# Substitutions in a minibinder against a PemK/MazF toxin

The target was a type II toxin-antitoxin system PemK/MazF family toxin from *Actinopolymorpha*.

Target sequence: MRRGEIWRYVSKGFGRERLVVVVSTDAINGSPGQGWFLALEVTPEDPGHLLAVELPGTGWVTPQQLDALYQRSCVEQAGLVEHDVMERVASMLRIALDL

Starting binder: SEEKLLKEAELIKEIARLQLAGDSEEVQKKLKAAMKELNEVMKELDAEAEEGEYRDEYEALRAKVLNESLSRGLKKAAKS

Folding the sequences together gives this model.
Amino acid sequence: MRRGEIWRYVSKGFGRERLVVVVSTDAINGSPGQGWFLALEVTPEDPGHLLAVELPGTGWVTPQQLDALYQRSCVEQAGLVEHDVMERVASMLRIALDL
Amino acid sequence: SEEKLLKEAELIKEIARLQLAGDSEEVQKKLKAAMKELNEVMKELDAEAEEGEYRDEYEALRAKVLNESLSRGLKKAAKS
């Protein structure tokens, strides 16, 4: 699992399947004994939020969708976001997290 | 366990900030410490949800707490 990967995610509870993009780096994703990662949920429609970023061909992300999710609940890789798009996502997160 | 949910939300935000702050030795040290704390908090919260048979309600409350924490930061950013 790497930053920029898009996964189908099914939570432990009575959760719907979600599409998520990995925003955590290999320092988190590859750490031994680490069972979680940081992600943003991808929505199919423009949410109209000031800080929304489009993932071409996939959907939209906003900073309110930031979450720590379980790696074992990722069921299928559905894509990979290009580097320049992931840099726009990182810039959005810097603004939302007051960097 | 609302206190743990709030701690989890703050740790998620802190870890995200540290990943975006660069690769200095100080940042990496803080990141590793925050990751250890979040891992422990997530394990404790997961065990509470299993023991209490309230997995769905717990996950809904967790999502609400995290979303409210992130939305407060967004309102502040939008004013800049």
């Amino acid at each position: 699992m790497r930053r920029g990967e898009i996964w189908r995610y099914v939570s432990k509870g009575f959760g719907r399947e979600r599409l998520v993009v990995v925003v955590s780096t290999d320092a988190i994703n590859g750490s031994p004994g680490q069972g979680w990662f940081l992600a943003l949920e991808v929505t199919p429609e423009d949410p109209g939020h000031l800080l929304a970023v489009e993932l071409p061909g996939t959907g939209w992300v906003t900073p309110q969708q930031l979450d720590a999710l379980y790696q074992r609940s990722c069921v299928e890789q559905a894509g990979l976001v290009e580097h320049d798009v992931m840099e726009r996502v990182a810039s959005m997160l810097r603004i939302a997290l007051d960097l | 366990s609302e206190e743990k949910l709030l701690k989890e939300a703050e740790l998620i935000k802190e870890i995200a900030r540290l990943q975006l702050a660069g690769d200095s030795e100080e940042v990496q040290k803080k990141l590793k410490a925050a990751m250890k704390e979040l891992n422990e908090v997530m394990k404790e919260l997961d065990a509470e949800a299993e023991e209490g048979e309230y997995r769905d309600e717990y996950e809904a409350l967790r999502a609400k707490v995290l979303n409210e924490s992130l939305s407060r930061g967004l309102k502040k950013a939008a004013k800049s």

Every structure here, and every gain, loss or tie in binding, was computed rather than measured.

## Around target W36 and residues 63–68

The first mutant combined binder substitutions E8R and N39S. E8, on helix 1, had no stable contact, while N39, on helix 2, grazed target G33, Q34 and W36. With both adopted, the binder was predicted to bind more tightly, and it became the baseline. In a shifted pose, R8 formed a salt bridge with target D67 and hydrogen-bonded to the target A68 backbone, while S39 hydrogen-bonded to target W36. Either substitution could have been responsible.

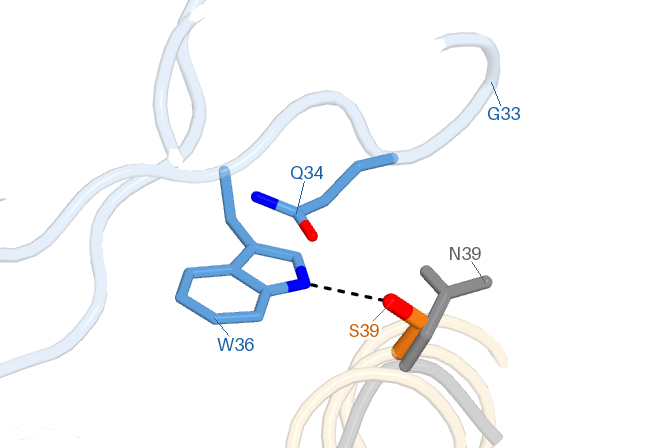
N39S beside target G33, Q34 and W36, with the old side chain gray, the new one orange and target residues blue. Here and below, any dashes link polar atoms that lie close in one sampled model; only those that persist from model to model count as bonds in the text.

R62T replaced a helix 3 arginine that paired with target D67 and hydrogen-bonded to the backbone of target Q64 and Q65. In its presence, predicted binding was diminished. T62 only brushed target L66, probably being too short to reach the arginine's partners.

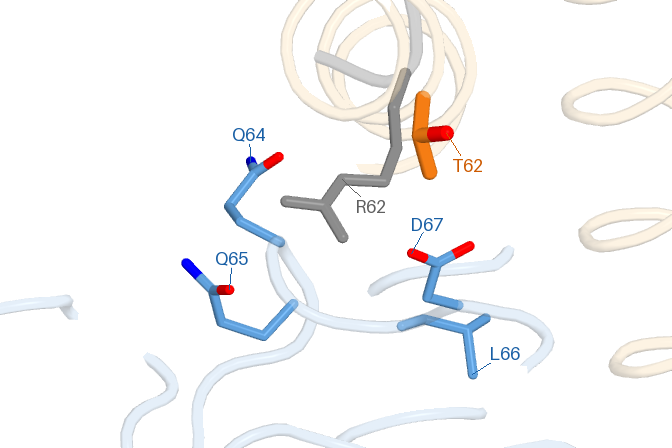
R62T beside target Q64, Q65, L66 and D67.

L66R changed a helix 3 leucine resting against target Q64 and the target's own L66. The computed consequence for complex formation was a loss. R66 bonded to the target Q64 backbone and paired with target D67, but binder D46 lost its salt bridge to target R72. Such disturbances elsewhere may have outweighed the new bonds.

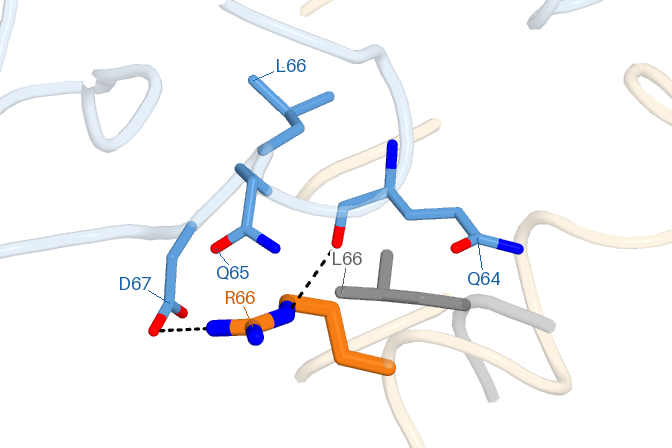
L66R near target Q64 to D67, with the old binder laid onto the new pose.

The next mutant paired L66I, at that same leucine, with A16S, at a helix 1 alanine lightly touching target L38, L66 and L97. Together they left predicted binding essentially as it was. S16 kept those faint contacts, and I66 lay against target P63 and Q64, suggesting that another aliphatic side chain was acceptable there.

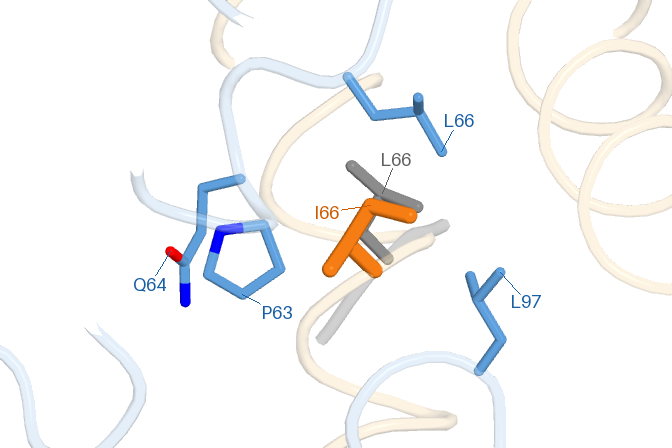
L66I beside target P63, Q64, L66 and L97.

A63Q lengthened a helix 3 residue that scarcely reached target Q64. Judged against the baseline, it improved predicted binding and was carried forward. Q63 hydrogen-bonded to both the backbone and side chain of target Q64. Glutamine's reach, and an amide that both donates and accepts hydrogen bonds, likely suited this polar partner.

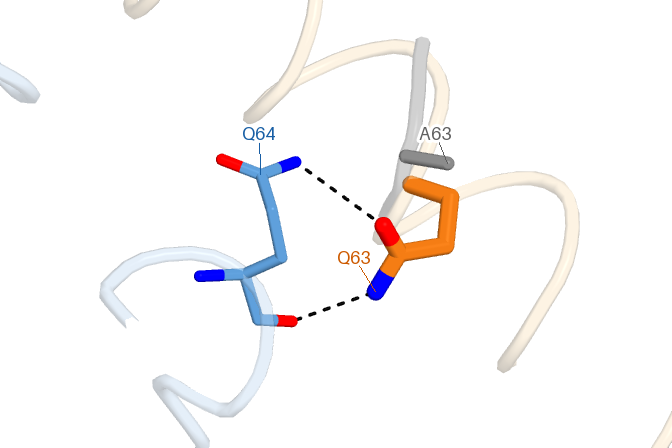
A63Q beside target Q64.

## The start of helix 3

D56E altered a binder aspartate with no persistent target contact. The mutant roughly matched the baseline in predicted binding and was not kept. E56 found no partner either, so the extra length presumably mattered little.

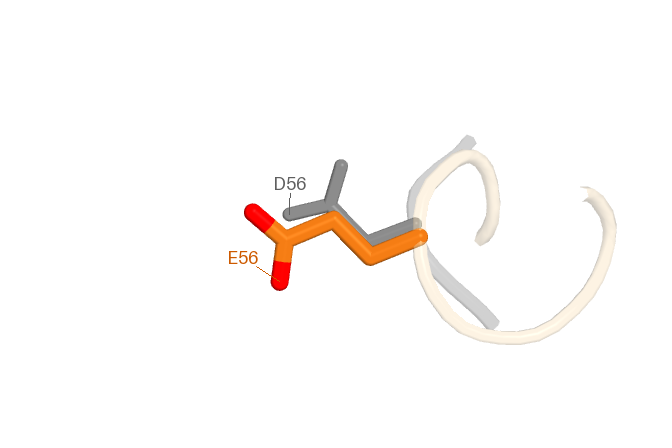
D56E, with no target residue close enough to draw.

E51R reversed the charge of a binder glutamate that hydrogen-bonded to target S11 and formed a salt bridge with target R18. Once it was introduced, the binder was predicted to bind far more loosely. R51 held no stable contact, plausibly because target R18 now repelled it.

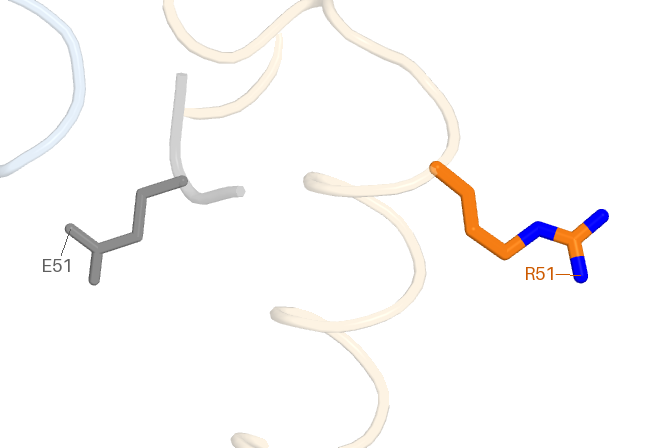
E51R, with the old binder laid onto the new pose and no target residue close enough to draw.

## Helix 3 across target A96, D67 and L50

L70W enlarged a binder leucine that lay against target A96 and shared a backbone hydrogen bond with it. With tryptophan present, modelled binding was greatly diminished. W70 touched target P63, L66, A96 and L97, but binder R17 and M42 lost hydrogen bonds to target D98 and Y70, respectively. The bulky ring may have disturbed the wider fit.

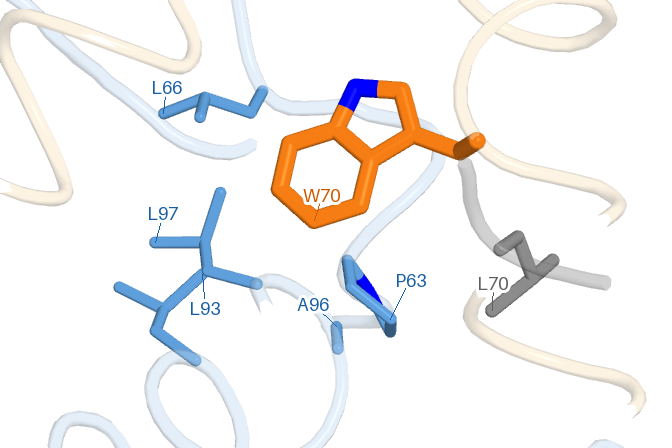
L70W among target P63, L66, L93, A96 and L97, with the old binder laid onto the new pose.

Y58F and R62L together removed the binder tyrosine's hydrogen-bonding hydroxyl and the arginine's charge, both of which had engaged target D67. The predicted consequence was a large loss of binding. Neither F58 nor L62 kept a lasting contact, and the arginine's bonds to the target backbone vanished too. This patch apparently needed polar partners, although the cost of Y58F alone was not isolated.

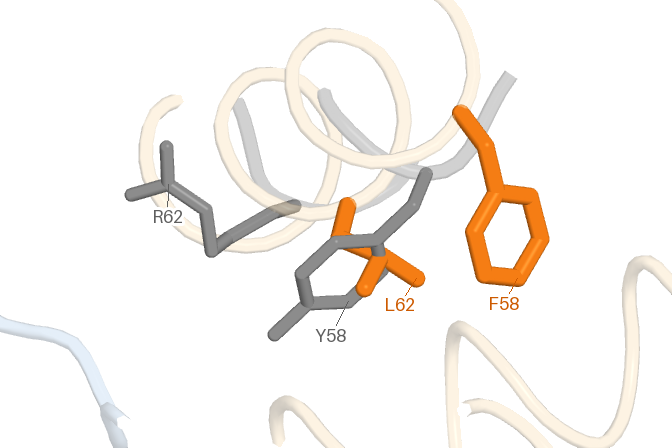
Y58F and R62L, with the old binder laid onto the new pose and no target residue close enough to draw.

L74I reshaped a binder leucine that contacted target L50 and L51. What it did was boost predicted binding, making this mutant the baseline. I74 retained only target L50. Elsewhere, binder K13 gained contact with target L97 and binder Q19 bonded to the target V23 backbone, while binder R62 lost its salt bridge. These mixed changes did not clearly explain the gain.

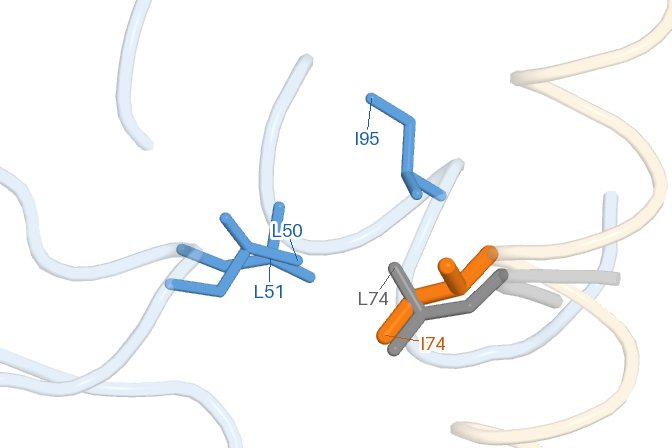
L74I beside target L50, L51 and I95.

## Helix 3 from target F14 to I95

R55P replaced a binder arginine that leaned on target F14 and paired with target D67, though it sat near the like-charged target R18. Against the baseline, it conferred much weaker predicted binding. P55 had no stable contact, and proline, lacking a backbone amide hydrogen, may also have disrupted the helix.

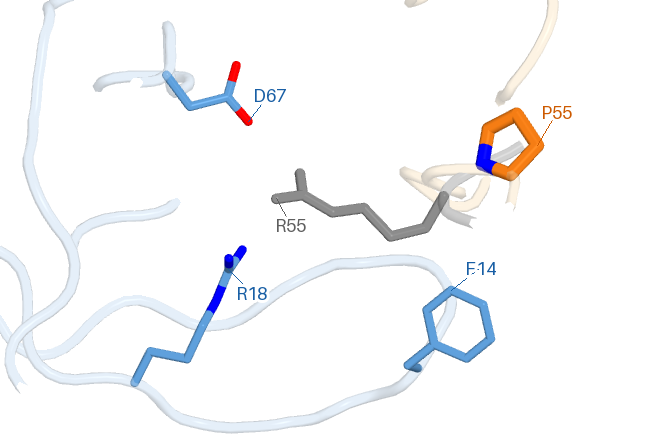
R55P with target F14, R18 and D67.

N67E put a charge where a binder asparagine hydrogen-bonded to target Q64. The mutant underperformed the baseline in predicted binding. E67 merely grazed that glutamine, and binder R62 lost backbone bonds to target Q64 and L66, suggesting a loosened hydrogen-bond network.

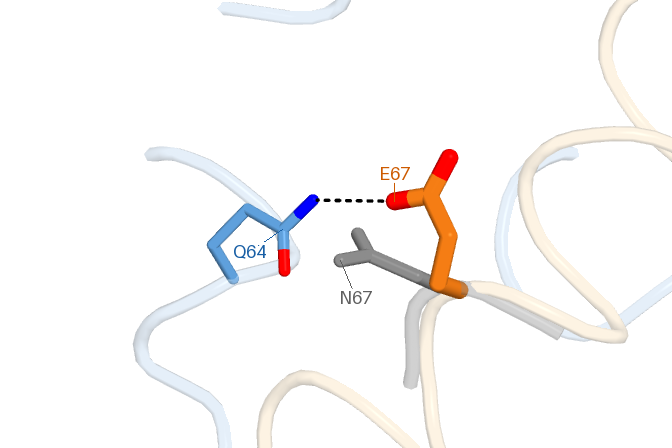
N67E beside target Q64.

L70R returned to the binder leucine now nestled against target H49, Q64 and A96. With arginine installed, the binder was expected to bind far more loosely. R70 kept the backbone bond to target A96, touched target L51 and hydrogen-bonded to target Q64. Like tryptophan, it may have been too large, and partly burying its charge could have added a cost.

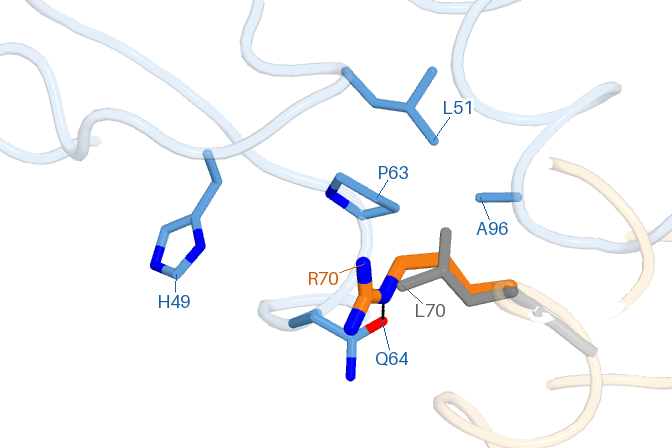
L70R among target H49, L51, P63, Q64 and A96.

A77N changed a binder alanine lying against target I95. In its presence, binding appeared diminished in the prediction. N77 touched the same isoleucine, whose nonpolar side chain probably offered the amide nothing to replace its bonds with water.

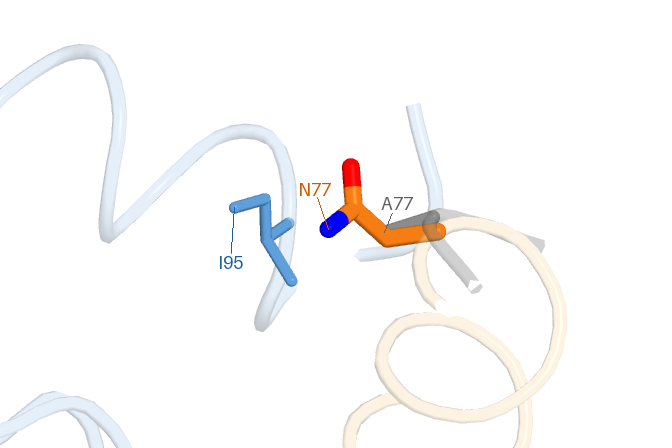
A77N beside target I95.

## The target strands bearing R18 and A68

E51D shortened the binder glutamate that engaged target S11, K12, F14 and R18. The computed result for complex formation was a loss. D51 only skimmed target S11, and the salt bridge to target R18 disappeared. Together with E51R, this suggested that the position needed both negative charge and reach.

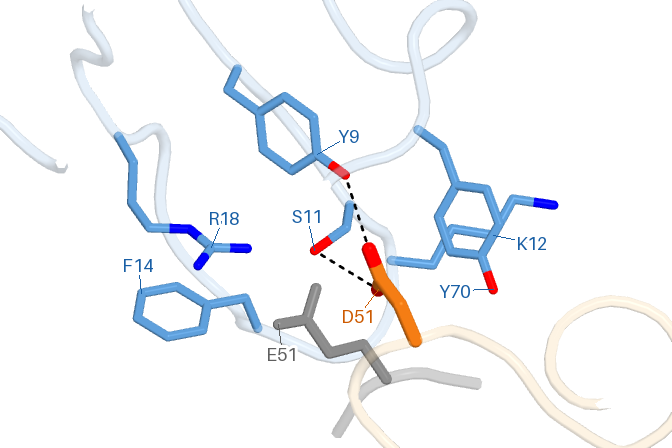
E51D with target residues including S11, K12, F14 and R18.

I12V trimmed a helix 1 isoleucine seated on target L66, D67 and A68. It basically left predicted binding unchanged, so the baseline stayed. V12 touched the same residues, apparently preserving enough of the hydrophobic fit.

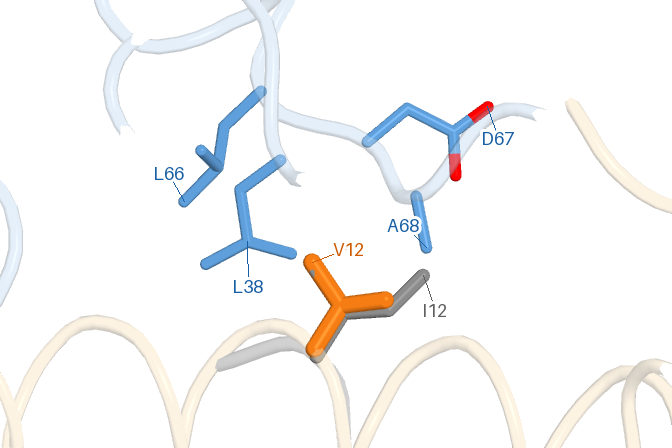
I12V beside target L38, L66, D67 and A68.

## The interface as a whole

The best design carried E8R, N39S, A63Q and L74I, and was predicted to bind far better than the starting binder.

Final sequence: SEEKLLKRAELIKEIARLQLAGDSEEVQKKLKAAMKELSEVMKELDAEAEEGEYRDEYEALRQKVLNESLSRGIKKAAKS

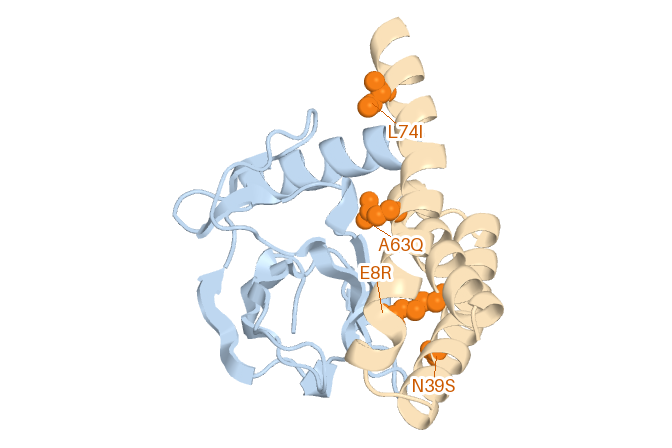
The final complex, with the target pale blue, the binder pale orange and side chains that differ from the start as orange spheres.

The predictions favored long polar side chains facing target Q64 to A68: binder R8, R55, Y58, R62 and Q63, supported by the shorter amide of N67. They also favored glutamate at binder position 51, reaching target S11 and R18. Binder S39 supplied a hydrogen bond to target W36, though it was tested only alongside R8.

At the binder's nonpolar contacts, the predictions favored leucine at 70, isoleucine at 74 and alanine at 77, and tolerated similar aliphatic residues at 12 and 66. Binder I15, M35, L38 and M42 surrounded target W36, and binder R17, Q19 and L20 added helix 1 contacts, but none of these was varied.

The changes to avoid, by these predictions, were shortening or reversing the charge at binder position 51, proline at 55, stripping the arginine from 62, charge at 66 or 67, larger residues at 70 and a polar amide at 77.